Designing a minibinder against a bacterial TfoX/Sxy family protein

A tyrosine on a loop of the target, met by side chains from two binder helices, was the most distinctive residue of this site. The target was a bacterial TfoX/Sxy family protein, and the binder was a 75-residue minibinder. All structures and binding outcomes described here were computed, not measured.

Target sequence: MPYNEALAEKVRRALAGTEGLTEKKMFGGVAFLVDGAMCVGVDKDDLIVRCAKEETDALLAQEGVREFDLYGGRPMKGWLLLGPEATGTAAGFTAWIDFARGQALRPQKSAGRRPKTP

Starting binder: SAEARRQARWFDRLDDAVTAFQDAMAGTLRELRRAFRRVSRLIDESAELELSARQRRKLRDTRRDLRRLLREAEQ

Here is the predicted structure of the unmutated complex.
């Protein structure tokens, strides 16, 4: 399934300058990673973002925020789909990109391996 | 039903394993290999579940994609 290349370019520009930024094809679309951690995915015209599992239900109440169901089984807690109603304005898009970047930079989301102790 | 509850518990475990793989992409290669094996084992276990053909296709695609990501990390 293709993804919206213009949307992916918009995400790429918004994340430009983020240290450790890489791109990988994932789940039929493209994912932007920060030091290996999932930041923003693009699937068709939707963005995919991570959140805390406990925040999932509250965030789903916002306009344009939908459940993410990768394998057709059931919705995944801690993952959100963001449609055009959430990201189609500059303010909405910027707010969600900032949210996603903050999620990817949080220590609890980084690898389980501790940094080397001096 | 009993089948529906079995699937729900299994999907909970699969969700956690796939999320753990994503988290492990920021970690060591050993952690990523372990996370992949966990996802792969769970997908093998699904043979005992009454999943749809579409669901089975998505599981195959998921394993394929994660295996590719692991191999890229190994290079």
């Amino acid at each position: 399934m293709p993804y919206n290349e213009a949307l992916a370019e918009k995400v790429r520009r918004a994340l430009a300058g983020t240290e450790g930024l890489t791109e990988k094809k994932m789940f039929g679309g493209v994912a932007f990673l920060v030091d290996g951690a999932m930041c923003v995915g693009v699937d068709k015209d939707d963005l995919i973002v991570r959140c805390a599992k406990e925040e999932t239900d509250a965030l789903l109440a916002q306009e344009g925020v939908r459940e993410f169901d990768l394998y057709g089984g059931r919705p995944m807690k801690g993952w959100l789909l963001l449609g055009p109603e959430a990201t189609g304005t500059a303010a909405g898009f910027t707010a969600w990109i900032d949210f996603a970047r903050g999620q990817a930079l949080r220590p609890q989301k980084s690898a389980g391996r501790r940094p080397k102790t001096p | 039903s009993a089948e529906a509850r079995r699937q729900a518990r299994w999907f909970d475990r699969l969700d956690d394993a796939v999320t753990a793989f994503q988290d492990a992409m920021a970690g060591t290669l050993r952690e990523l290999r372990r996370a992949f094996r966990r996802v792969s084992r769970l997908i093998d276990e699904s043979a005992e579940l009454e999943l749809s053909a579409r669901q089975r296709r998505k599981l195959r695609d998921t394993r394929r994609d994660l295996r590719r990501l692991l191999r890229e990390a190994e290079q």

That tyrosine, target Y71, lay against F11 and L14 of binder helix 1 and K58 and L59 of helix 3. Binder D12, D16, D23 and E72 formed salt bridges with target R74, K53, R50 and K24, respectively. Each trial made one replacement in the template, meaning the best design so far, and only improvements were carried forward.

Trial 1. A to E at position 4 yielded a binder predicted to grip the target more firmly than the starting template. Neither side chain at this helix 1 position kept contact with the target. Binder Q22 gained a hydrogen bond to target R50, but its connection to the replacement was unclear. E4 entered the template.

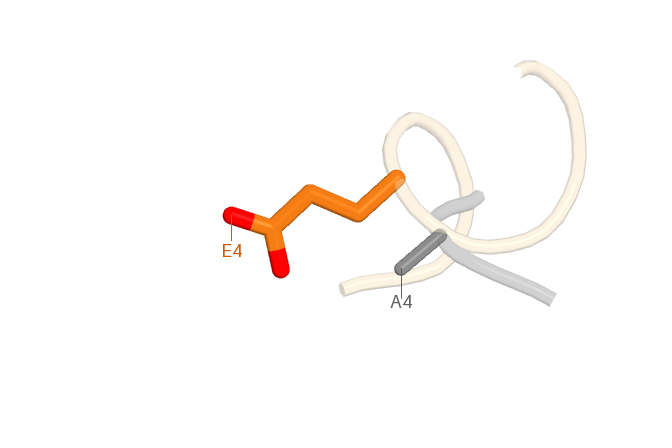
A to E at position 4, with the old side chain gray and the new one orange; target residues, blue in the close-ups, are too distant to appear here. Each close-up shows one of several predicted models, with close polar atoms joined by dashes; a bond that most other predictions lack is treated as absent in the text.

Trial 2. D to N at position 12 left predicted binding essentially unchanged. The neutral amide only grazed target R74, where aspartate had made a salt bridge, and binder Q22 lost its hydrogen bond to target R50. This template apparently could spare both, and it stayed as it was.

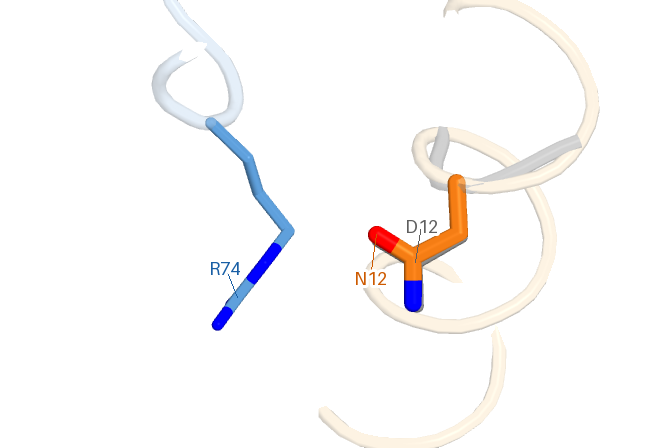
D to N at position 12, beside target R74.

Trial 3. Swapped into the template, F to V at position 11 greatly impaired predicted binding. The phenylalanine had rested against target Y71, G73 and R74, whereas the variant could not be placed reliably. Valine was plausibly too short to cover that loop.

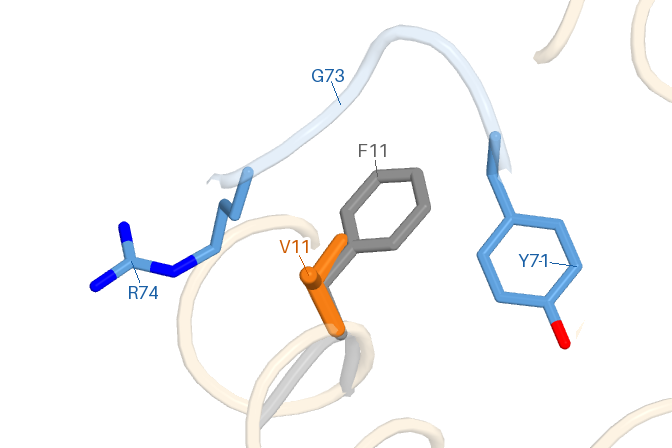
F to V at position 11, overlaid on the earlier pose, with target Y71, G73 and R74.

Trial 4. Per the model, D to L at position 23 probably lowered affinity sharply. Leucine could not replace the salt bridge from helix 1 to target R50, and no trustworthy bound arrangement emerged, suggesting that this charge pair mattered.

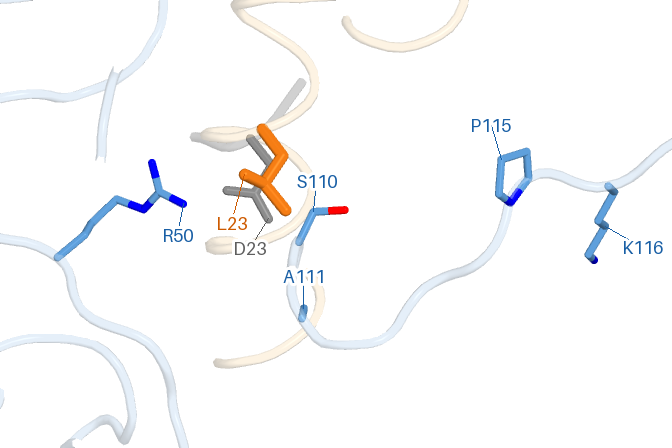
D to L at position 23, with target R50 and nearby residues.

Trial 5. D to T at position 15 yielded a binder expected to grip far more firmly than the template. Both residues touched target M76, but threonine, uncharged and bearing a methyl group, probably suited the nonpolar methionine better. Binder D12 and T62 gained packing against target R74 and F27, respectively. Binder Q55 moved its hydrogen bond from the backbone of target G72 to that of Y71, while binder Q22 lost its bond to target R50. T15 was carried forward.

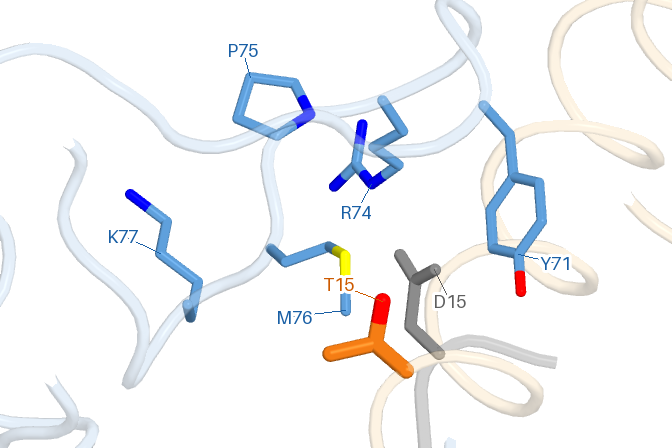
D to T at position 15, with target Y71, R74 and M76.

Trial 6. L to Y at position 14 greatly weakened predicted binding. Leucine had nestled against target Y71, and the variant found no dependable placement. A larger, more polar ring may not have fitted there.

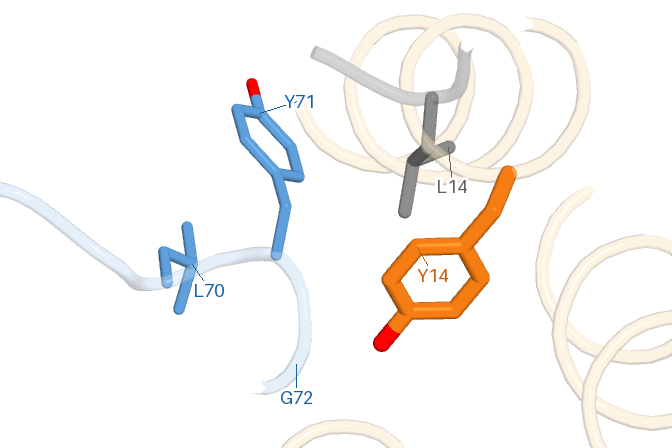
L to Y at position 14, with target L70, Y71 and G72.

Trial 7. Introduced into the template, E to K at position 72 impaired modelled binding. Helix 3 lost its salt bridge to target K24, and the like-charged lysine found no lasting partner, a likely reason for the decline. Binder R68 also lost its hydrogen bond to the backbone of target K25, and binder A26 left target G36 and A37 as binder M25 reached G36.

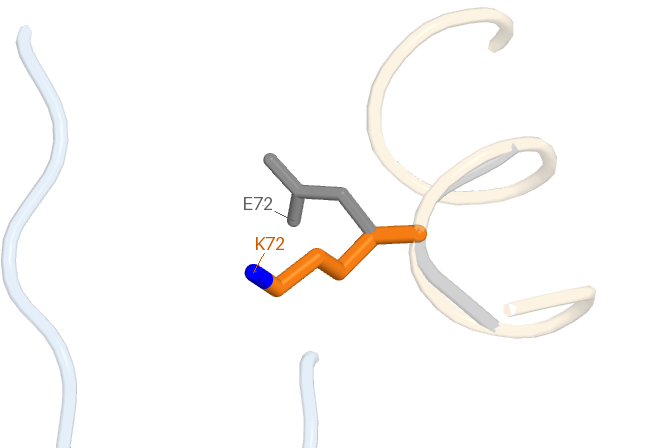
E to K at position 72, with the old binder overlaid on the new pose and no target residue near enough to draw.

Trial 8. Per the model, L to N at position 69 probably did not alter affinity. This helix 3 leucine had touched target K24 and M26, while asparagine kept only K24. Binder T62 and D65 also lost contact with target F27, at no apparent cost. The template retained leucine.

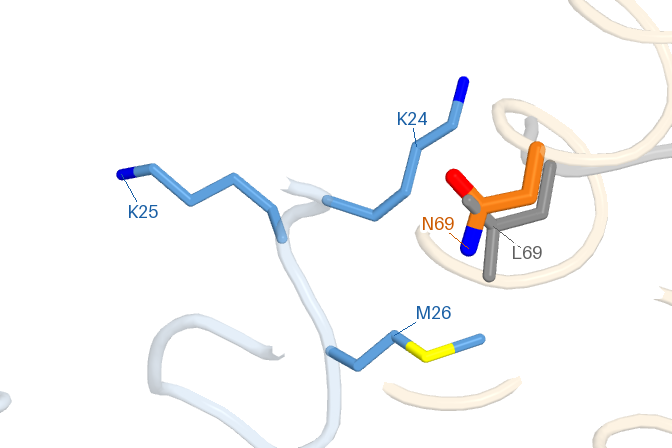
L to N at position 69, with target K24, K25 and M26.

Trial 9. L to E at position 69 yielded a binder predicted to grip about as firmly as the template. Glutamate added a salt bridge to target K24, which binder M25 now also touched, but gave up target M26, and binder T62 left target F27. Gains and losses may have cancelled, or the position may simply have contributed little. Leucine again stayed.

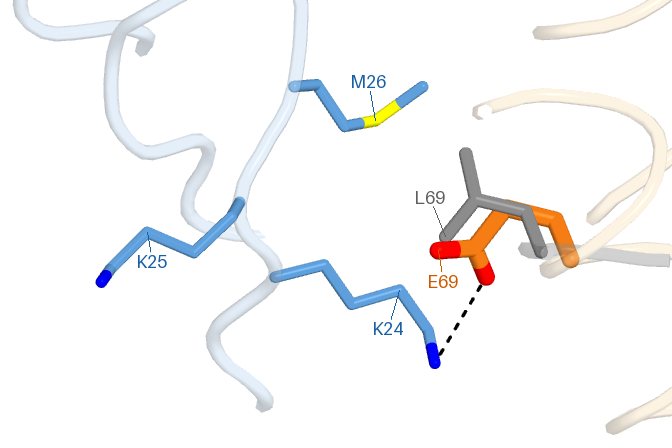
L to E at position 69, with target K24, K25 and M26.

Trial 10. D to N at position 12, now in the template carrying T15, greatly weakened computed binding. Aspartate had both packed against target R74 and paired with its charge, while asparagine offered only a hydrogen bond. The same replacement had been neutral in trial 2, so T15 seemed to have made the interface more dependent on this pair. Tolerance in one template need not carry over to the next.

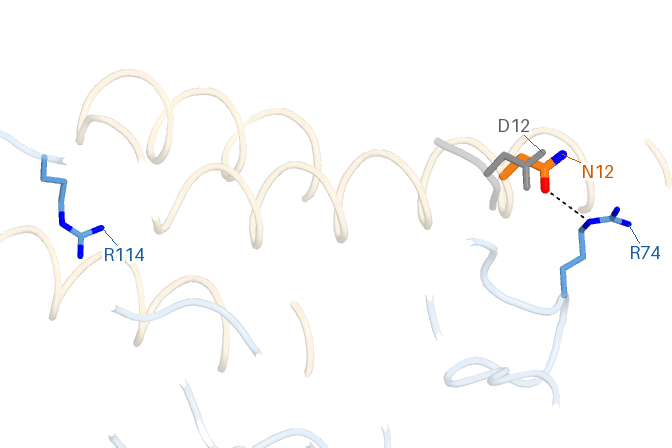
D to N at position 12, with target R74 and R114.

Trial 11. Swapped into the template, F to I at position 11 severely impaired predicted binding. Isoleucine touched target R74 but missed Y71 and G73. Binder A26 also left target G36 and A37, with binder M25 taking up G36. Together with valine, this suggested that a branched aliphatic side chain could not stand in for a flat ring.

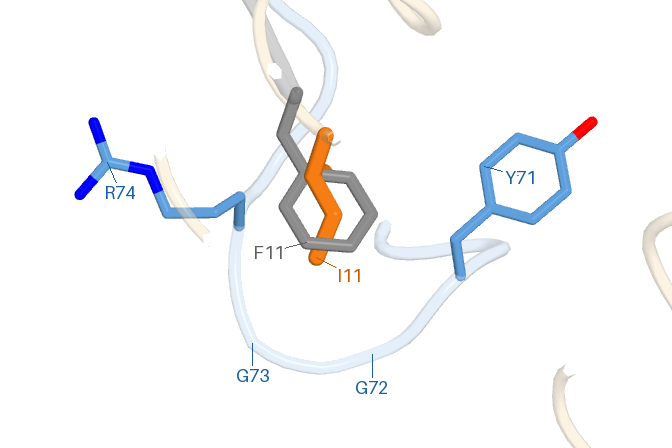
F to I at position 11, with target Y71 through R74.

Trial 12. Per the model, T to D at position 19 probably lowered affinity substantially. Yet this helix 1 position kept its hydrogen bond to target W79 and gained salt bridges with target R50 and K53, so its own contacts did not explain the result. Farther along, binder A26 lost target G36 and A37 while binder M25 gained G36, perhaps reflecting a poorer seating of the helix.

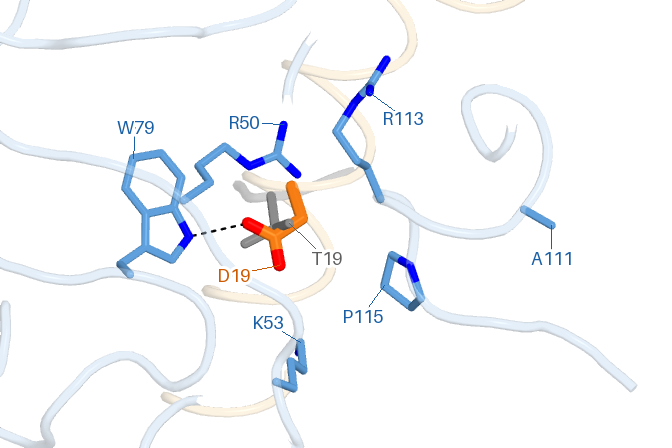
T to D at position 19, with target R50, K53 and W79.

Trial 13. D to R at position 12 yielded a binder expected to grip less firmly than the template. Arginine still lay against target R74, but put positive charge where the salt bridge had been. The binder shifted, its M25 replacing its A26 on target G36 and its D65 meeting target M26. Repulsion plausibly contributed, although charge alone could not explain why asparagine had cost more in this template.

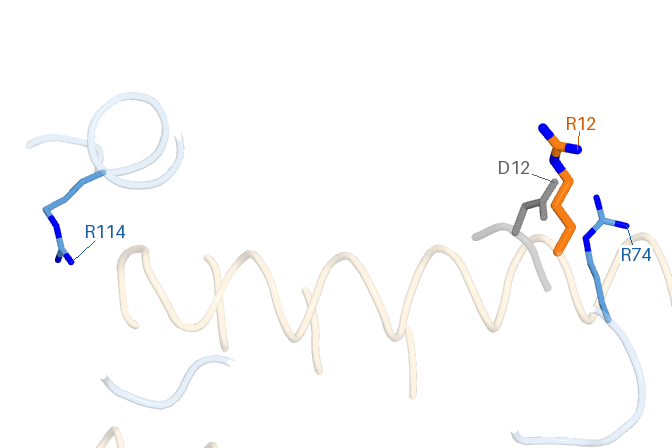
D to R at position 12, with target R74 and R114.

Trial 14. E to P at position 72 weakened predicted binding. As with lysine, the salt bridge to target K24 disappeared, along with the hydrogen bond from binder R68 to the backbone of target K25. Proline can disturb a helix, but these shared losses offered the simpler explanation.

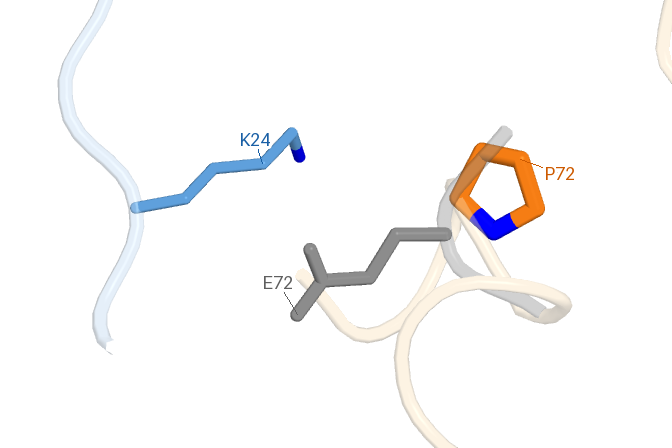
E to P at position 72, beside target K24.

Trial 15. Placed in the template, T to I at position 19 greatly impaired modelled binding. Isoleucine pressed against target K53 and W79 but could not hydrogen bond. Binder Q55 returned from target Y71 to G72, and binder A26 again lost target G36 and A37. Since aspartate had kept the W79 bond and still fared badly, threonine's combination of small size and uncharged polarity probably mattered.

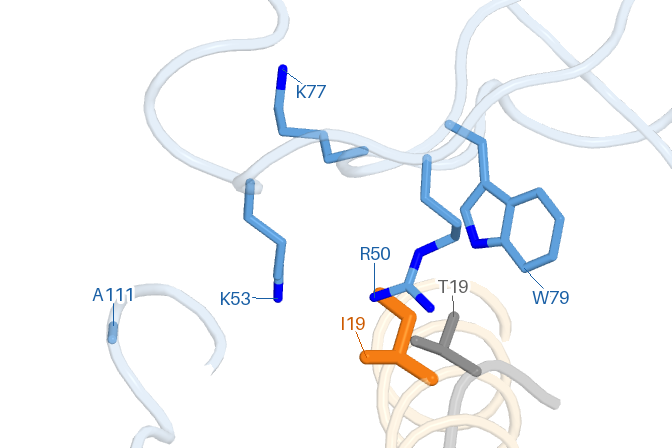
T to I at position 19, with target R50, K53 and W79.

Trial 16. Per the model, R to F at position 13 probably lowered affinity steeply. This helix 1 arginine had no persistent target contact, yet the variant gave no credible complex. The contacts did not account for the loss.

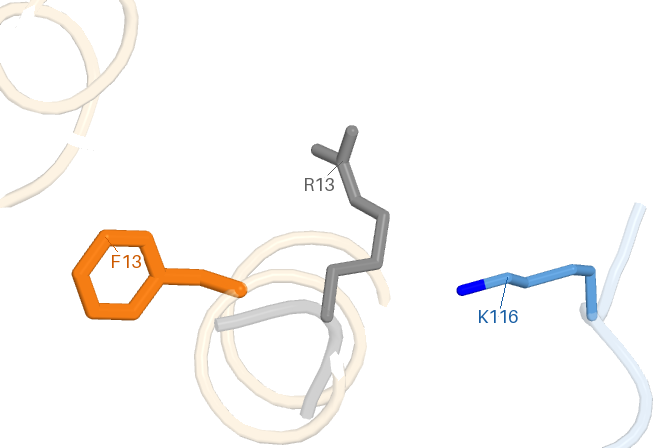
R to F at position 13, overlaid on the earlier pose, with target K116.

Trial 17. F to Y at position 11 yielded a binder predicted to grip more firmly than the template. Tyrosine preserved the ring's contacts with target Y71, G73 and R74, and the backbone of binder A8 gained a hydrogen bond to R74. Binder Q55 switched from the backbone of target Y71 to that of G72, while binder T62 lost target F27 and Y71. The added hydroxyl had no evident partner, so the benefit may have come from how the ring settled against the loop. Y11 was kept.

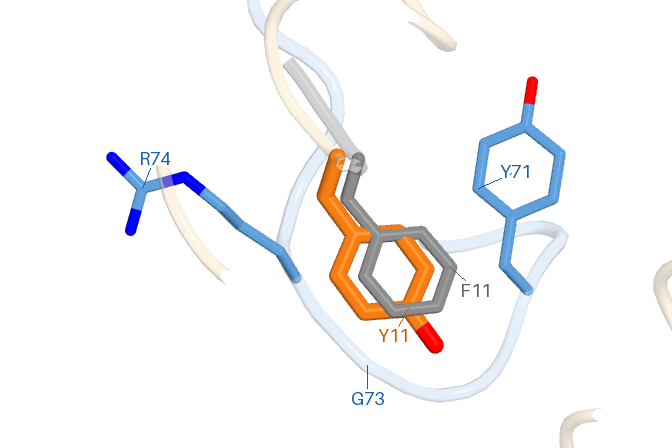
F to Y at position 11, with target Y71, G73 and R74.

The best design combined E4, Y11 and T15. Its interface was modelled with confidence, and its predicted binding was far better than that of the start.

Final binder: SAEERRQARWYDRLTDAVTAFQDAMAGTLRELRRAFRRVSRLIDESAELELSARQRRKLRDTRRDLRRLLREAEQ

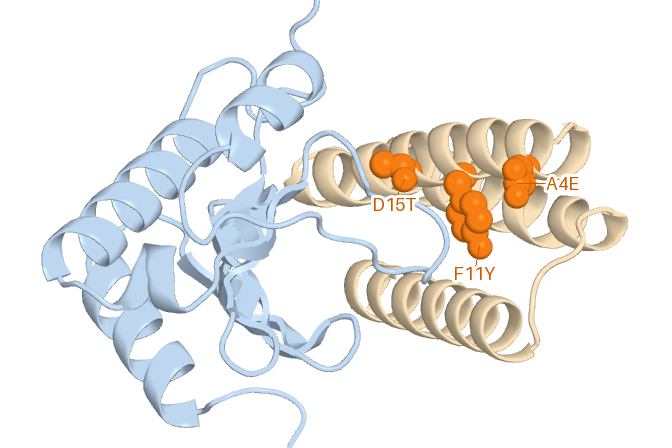
The final complex, with the target pale blue, the binder pale orange and the side chains that differ from the start as orange spheres.

The predictions favored a binder anchored by helix 1. They preferred an aromatic ring at position 11, tyrosine best among those tried, and leucine at 14, both against target Y71. They also preferred small, uncharged threonines at 15 and 19, facing target M76 and W79. Acidic residues at binder positions 12 and 23, and at 72 on helix 3, suited target R74, R50 and K24, while position 69 tolerated asparagine or glutamate. The predictions argued against removing or reversing those three charges, and against branched aliphatic residues at 11, phenylalanine at 13, tyrosine at 14, aspartate at 15, and aspartate or isoleucine at 19. Even on this positively charged site, they favored negative charge only in particular places.